The binder covers a patch of helices and loops, part hydrophobic and part charged, on a TusE/DsrC/DsvC family sulfur relay protein from Gammaproteobacteria. All structures and effects described here are computed, not measured.

The target: MSDSGDFIEQYDRPAVSDPSDPFAGLDPWDEEKARQLAAEEGIELTDDHWQILRALRAHYAEREGKLQAVETLRFMEEQVRSHQLKDLYKLFPNGPVRQATKIAGIPTPHEAVDPHFGSVM

The starting design, a helical minibinder of 76 residues: SEAELEILLVFFEALDYFRRNGQEEIFDAVIEMYEEFMETGDIEEILERYGGRPDDAAYEEMLDRLRRIIARRRAQ

Predicted starting complex, target first:
Amino acid sequence: MSDSGDFIEQYDRPAVSDPSDPFAGLDPWDEEKARQLAAEEGIELTDDHWQILRALRAHYAEREGKLQAVETLRFMEEQVRSHQLKDLYKLFPNGPVRQATKIAGIPTPHEAVDPHFGSVM
Amino acid sequence: SEAELEILLVFFEALDYFRRNGQEEIFDAVIEMYEEFMETGDIEEILERYGGRPDDAAYEEMLDRLRRIIARRRAQ
Repeated sequence: MSDSGDFIEQYDRPAVSDPSDPFAGLDPWDEEKARQLAAEEGIELTDDHWQILRALRAHYAEREGKLQAVETLRFMEEQVRSHQLKDLYKLFPNGPVRQATKIAGIPTPHEAVDPHFGSVM
Repeated sequence: SEAELEILLVFFEALDYFRRNGQEEIFDAVIEMYEEFMETGDIEEILERYGGRPDDAAYEEMLDRLRRIIARRRAQ
């Protein structure tokens, strides 16, 4: 609700926002923010992580902000040097799509997880 | 296809679960199932080879979900 900051920044931006911009409404993202989010997940980012994160943000833009869980996991698998899903899980052990989209500062696809799968039923 | 997407989603949810819970032997088995499915597209053949092993409730839930997808496809 509060003013987003410097009065000069408001004058520097066009009055018209681009509703087709998939990053509109997302928090600013940079490498420092990515490292902070990764630390919350217990991950220390390596060059292999960074390659996937940058590719994932570019992919999110190409999909116009409309990621689907299966397609996203398949895309990420292709970005791993080995092209093997098992190695993707070494980089993102607790759910590659969830962890990578969080660290990349983009929305996690809604259909990624059945909340009841594997519960102690 | 729609059935193919449903099958892949079951695999991905299972992989997340078994990795998160440290069940590495089951995780590796599900990886093998996924890789075979990506190679052949023949989920029925895969279920025949992997069904009933190991004895784990979440693994049986995964198999049951896959079986239900197959049953729906045959009915249509």

Substitutions always belong to the binder, and each variant is built on and compared with the working design, the best so far.

L5, in the binder's first helix, only grazes target V70. Would L5Y make the binder better?

Prediction: Probably, yes. Tyrosine rests against V70 and hydrogen-bonds to target E111. Fuller contact may help, though the hydrogen bond need not be the cause. L5Y enters the working design.

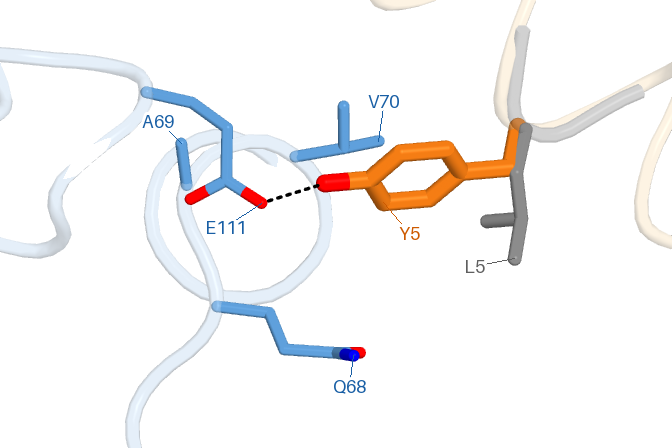
L5Y near target V70 and E111, with the old side chain gray, the new one orange and target residues blue. These views use one predicted model apiece and draw its polar contacts as dashes; the text follows the consensus of the predictions, so the two can differ.

A58, in helix 4, lies against target F117. Does A58I favour binding or disfavour it?

Prediction: Neither, it seems. Isoleucine meets the same ring, and its extra bulk apparently adds little. Alanine stays.

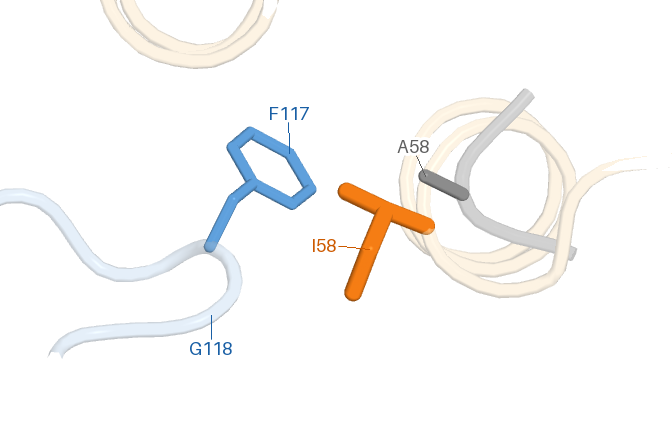
A58I beside target F117 and G118.

M38, in helix 2, brushes target R74. In what direction, if any, would M38E move binding?

Prediction: No direction; it stays put. Glutamate forms a salt bridge with R74 but also approaches target E77, so attraction and repulsion may cancel. Methionine remains.

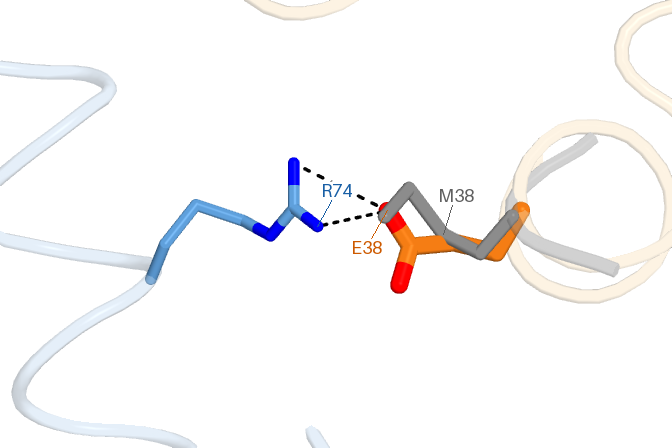
M38E beside target R74.

E61, in helix 4, leans on target F117. Is E61V a good idea or a bad idea for binding?

Prediction: Neither, really. Binding holds steady. Valine keeps the contact, suggesting that the charge matters little here. Glutamate is kept.

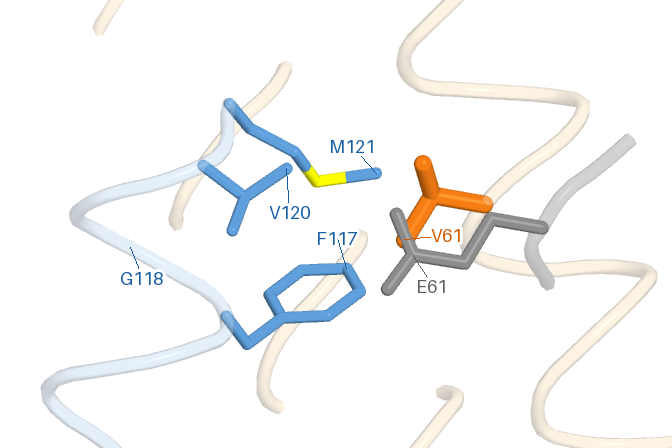
E61V near target F117, G118, V120 and M121.

F27, in helix 2, rests against target Y89, and M62, in helix 4, against target F117. Is F27V/M62E likely to strengthen binding?

Prediction: No, it probably weakens it greatly. No reliable bound arrangement emerges. Shrinking one hydrophobic side chain and charging another could undermine both aromatic contacts, but the blame cannot be divided. The pair is dropped.

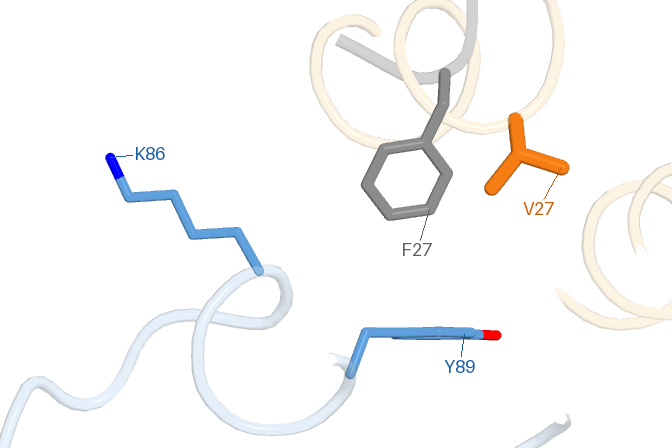
F27V beside target K86 and Y89.

Again F27 meets target Y89, while A58 meets target F117. Would F27I/A58Y make the binder better?

Prediction: Probably not; it looks far worse. The binder shifts, I27 finds no lasting partner, and although Y58 touches F117, binder E13 and A14 lose it. The missing ring at 27 or the added bulk at 58 could be responsible. Neither is kept.

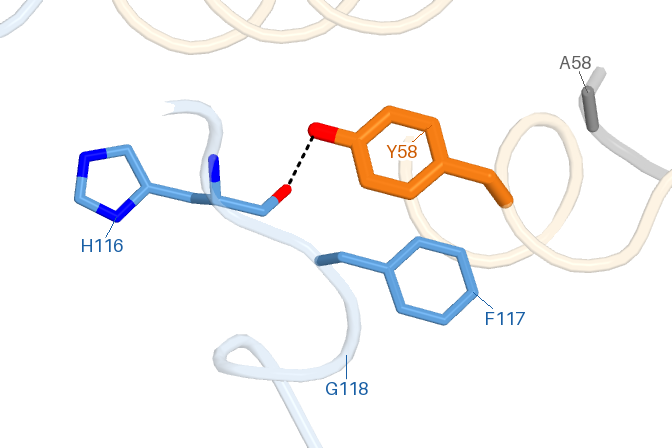
A58Y near target H116, F117 and G118.

R19, in helix 1, lies against target Y89 and P93, and M38 skims target R74. Does R19F/M38L favour binding or disfavour it?

Prediction: Favours it. F19 retains both partners and adds target K90, L38 settles against R74, and binder E24 gains a salt bridge with target K86. A ring plausibly suits the tyrosine, proline and lysine stem, but neither substitution is tested alone. Both join the working design.

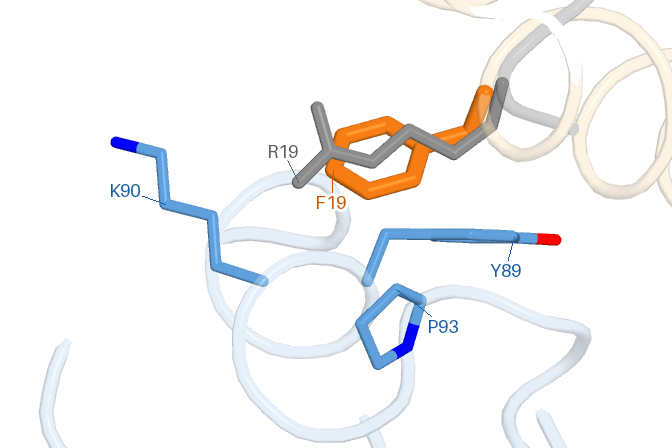
R19F among target Y89, K90 and P93.

L8, in helix 1, sits against target V70. In what direction, if any, would L8Y move binding?

Prediction: Sharply downward. Tyrosine still touches V70, so the contacts do not explain the loss; perhaps the larger, more polar side chain fits poorly. Leucine stays.

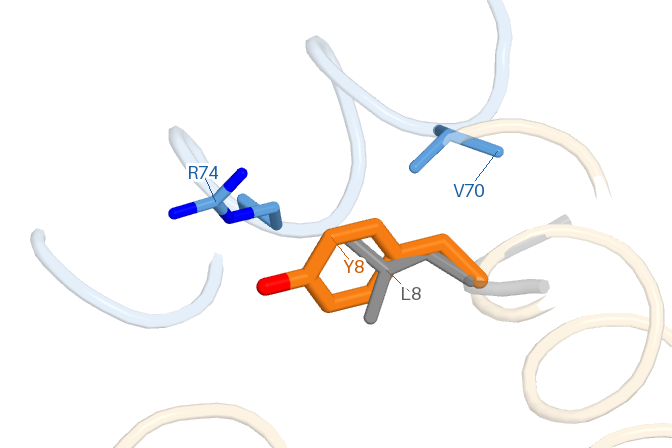
L8Y near target V70 and R74.

In helix 2, F27 now contacts target K86 and Y89, and I31 contacts target L85. Good idea or bad idea for binding: F27E/I31M?

Prediction: Bad idea; binding drops steeply, and the binder cannot be placed with confidence. Every variant replacing F27 fares very badly, which suggests its ring matters, though each carries a second substitution. The pair is discarded.

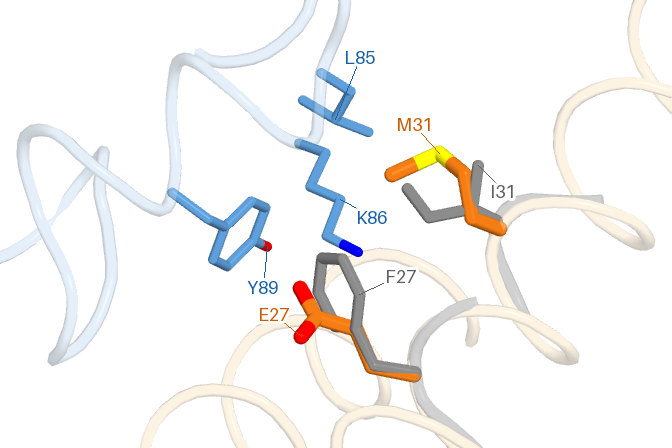
F27E/I31M near target L85, K86 and Y89, with the variant laid onto the earlier design's pose.

E13, in helix 1, grazes target F117, while E61 touches that ring and hydrogen-bonds to the backbone of target G118. Is E13D/E61P likely to strengthen binding?

Prediction: No, probably neutral. D13 brushes target P115 and F117, and P61 meets target M121 instead. The hydrogen bond seems dispensable. The working design is unchanged.

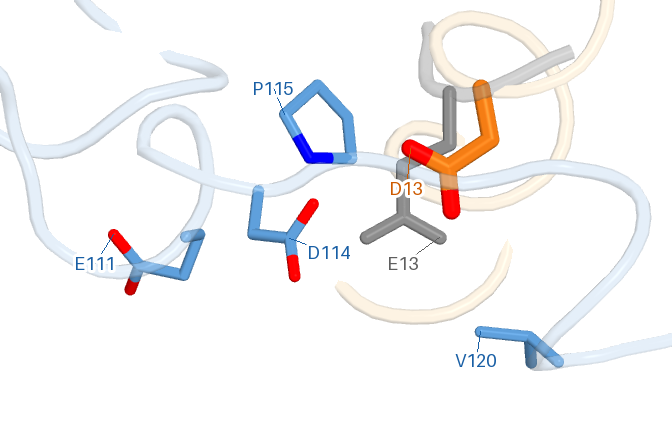
E13D near target E111, D114, P115 and V120.

Y5 hydrogen-bonds to target E111. Would Y5V make the binder better?

Prediction: Probably not; it looks unchanged. Valine loses that bond and only skims target V70. The bond therefore seems inessential, and the contacts leave tyrosine's earlier advantage over leucine unexplained. Tyrosine stays.

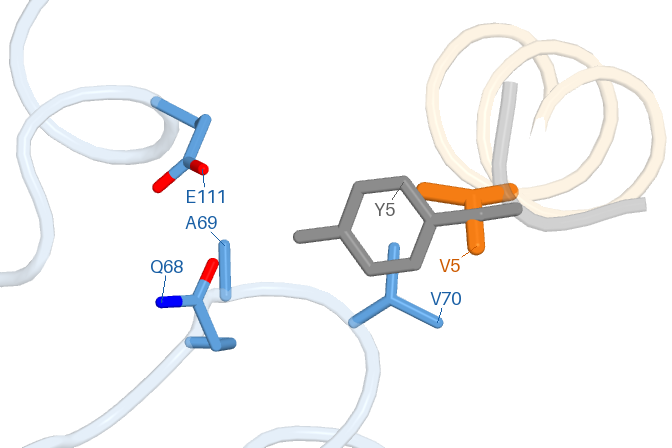
Y5V near target V70 and E111.

F19 nestles against target Y89, K90 and P93, and R65, in helix 4, against target F117. Does F19Y/R65E favour binding or disfavour it?

Prediction: Neither, it seems. Y19 preserves all three contacts, as a similar ring might. E65 has no steady partner, and binder L38 loses target R74, at no evident net cost. The pair is set aside.

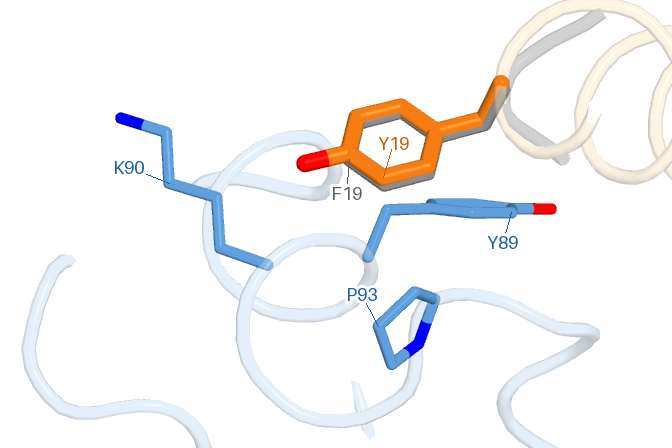
F19Y among target Y89, K90 and P93.

R65 still lies against target F117. In what direction, if any, would R65V move binding?

Prediction: Downward, and far. Valine makes no stable target contact, the binder shifts, and its D16 loses a hydrogen bond to target Y89. Glutamate also gives up F117, so that loss alone is an unlikely cause; a branched hydrophobic residue may suit this helical position poorly. Arginine stays.

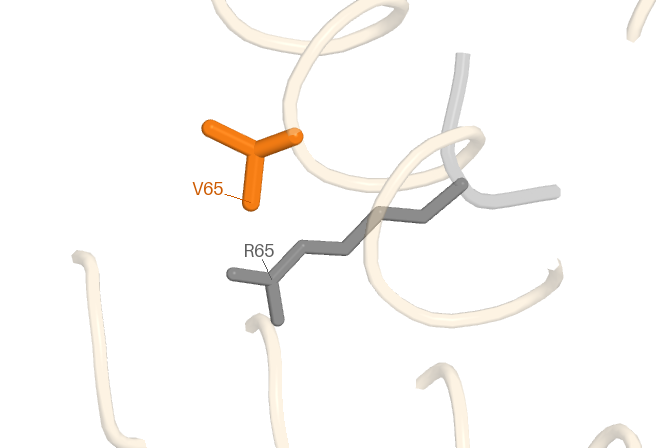
R65V, with the old binder laid onto the new pose and no target residue close enough to draw.

Y34, in helix 2, rests against target L85. Is Y34R a good idea or a bad idea for binding?

Prediction: Good idea, affinity rises. Arginine keeps the L85 contact and forms a salt bridge with target E77, which presumably outweighs the nearby positive charge of target R74. Elsewhere, binder E13 gains a hydrogen bond to the backbone of target H116, while L38 loses R74. Y34R is carried forward.

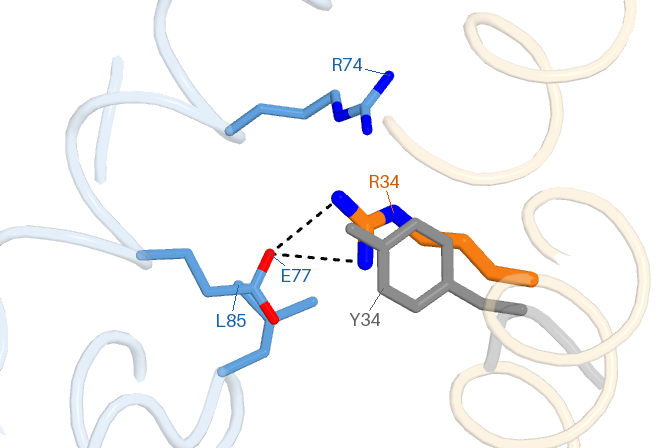
Y34R among target R74, E77 and L85.

L47, in helix 3, has no regular contact with the target. Is L47I likely to strengthen binding?

Prediction: No, probably neutral. Isoleucine makes none either, as expected of a conservative change away from the interface. Leucine remains.

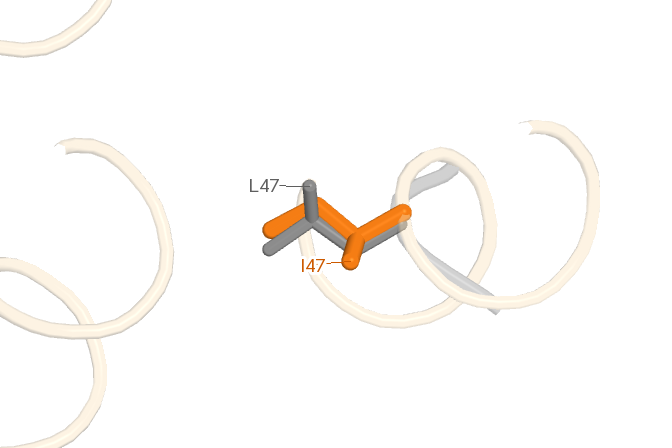
L47I, with no target residue close enough to draw.

L38 now just brushes target R74. Would L38D make the binder better?

Prediction: Probably not; it looks unchanged. Aspartate forms a salt bridge with R74, while binder R34 loses target L85. As with glutamate here, the pairing may only repay the cost of taking the charges out of water. Leucine stays.

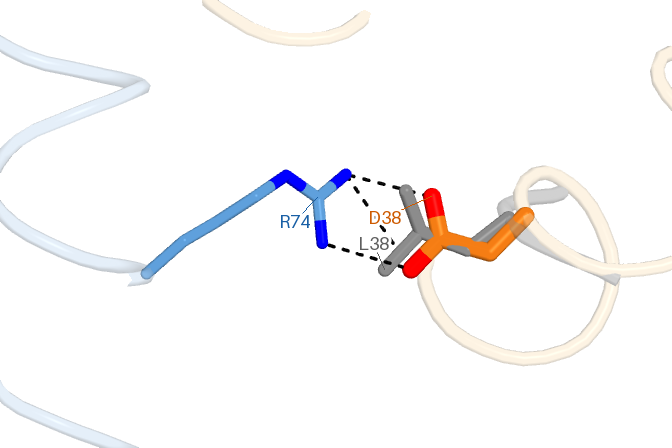
L38D beside target R74.

F12, in helix 1, sits among target A69, L73, V97 and A112. Does F12Q favour binding or disfavour it?

Prediction: Neither, it seems. Glutamine keeps L73 and hydrogen-bonds to the backbone of A69, perhaps offsetting the lost hydrophobic contact. Binder Y5 gains target Q68, while E13 loses its backbone hydrogen bonds to target H116 and F117. Phenylalanine is retained.

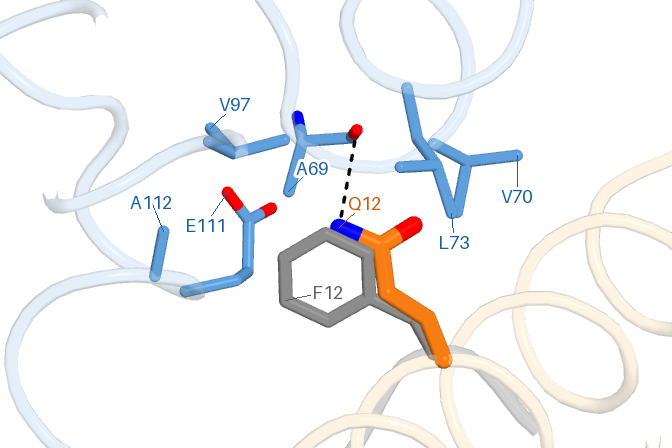
F12Q among target A69, L73, V97 and A112.

F12 occupies that same site, and E25, in helix 2, has no steady target partner. In what direction, if any, would F12Q/E25A move binding?

Prediction: No direction; it stays put. Q12 again engages target A69 and L73, and A25 stays clear of the interface. Since F12Q alone is also neutral, E25A appears to contribute little. Neither is adopted.

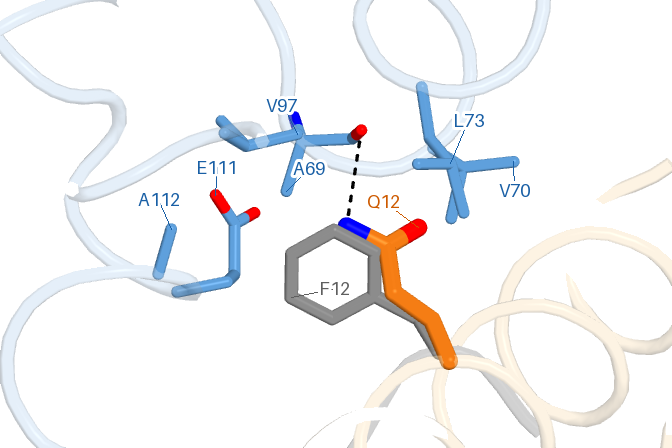
F12Q near target A69, V70 and L73.

R65 leans against target F117. Good idea or bad idea for binding: R65F?

Prediction: Bad idea; binding drops. Phenylalanine makes no lasting target contact, and binder E13 loses its hold on target P115, H116 and F117. With valine also unfavourable and glutamate tolerated alongside F19Y, this position may prefer a long polar side chain. Arginine stays.

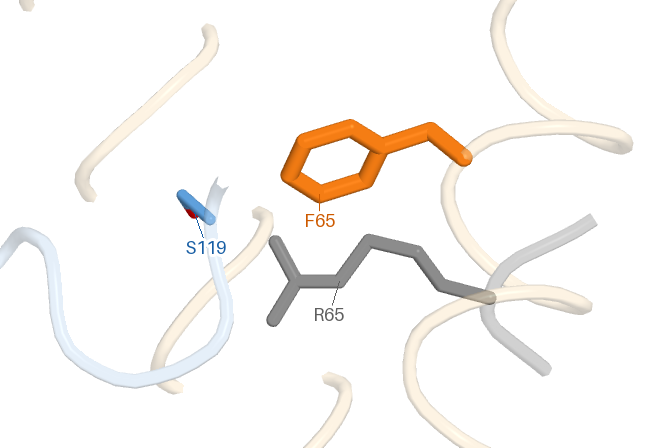
R65F near target S119, with the old binder laid onto the new pose.

The best design overall carries L5Y/R19F/Y34R/M38L. Its interface is modelled with confidence, and it is predicted to bind far better than the starting design.

Its sequence: SEAEYEILLVFFEALDYFFRNGQEEIFDAVIEMREEFLETGDIEEILERYGGRPDDAAYEEMLDRLRRIIARRRAQ

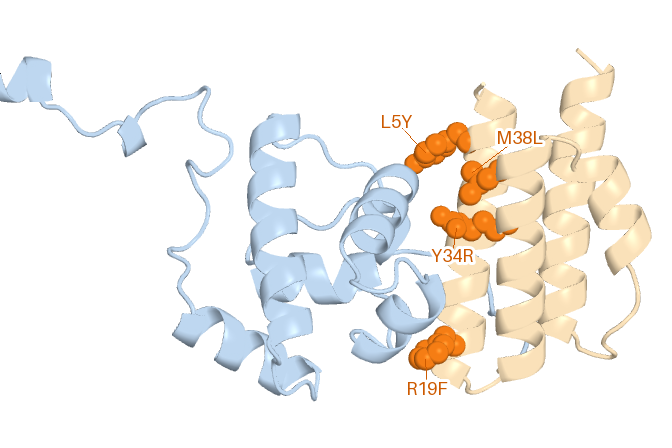
The final complex, with the target pale blue, the binder pale orange and side chains that differ from the start as orange spheres.

What, then, does this target want from a binder? Around target Y89, the predictions favour aromatic rings at binder positions 19 and 27, although that evidence comes from paired substitutions. Binder D16 supplies a hydrogen bond to the same tyrosine. Next door, E24 and D28 pair with target K86, I31 covers target L85, and arginine at 34 is favoured for reaching both L85 and target E77.

At target V70, the predictions favour leucine over tyrosine at position 8, and tyrosine at 5, where valine does about as well. Position 12 accepts phenylalanine or glutamine. Target F117 is surrounded by binder helices 1 and 4, including A14, Y17, F18 and M62, with some freedom at 58 and 61 and an apparent preference for a long polar residue at 65.

The changes to avoid, on these predictions, are tyrosine at 8, valine or phenylalanine at 65 and, less certainly, loss of the ring at 27. An acid at 38 earns no predicted gain despite its salt bridge to target R74, so a new contact is not by itself an improvement.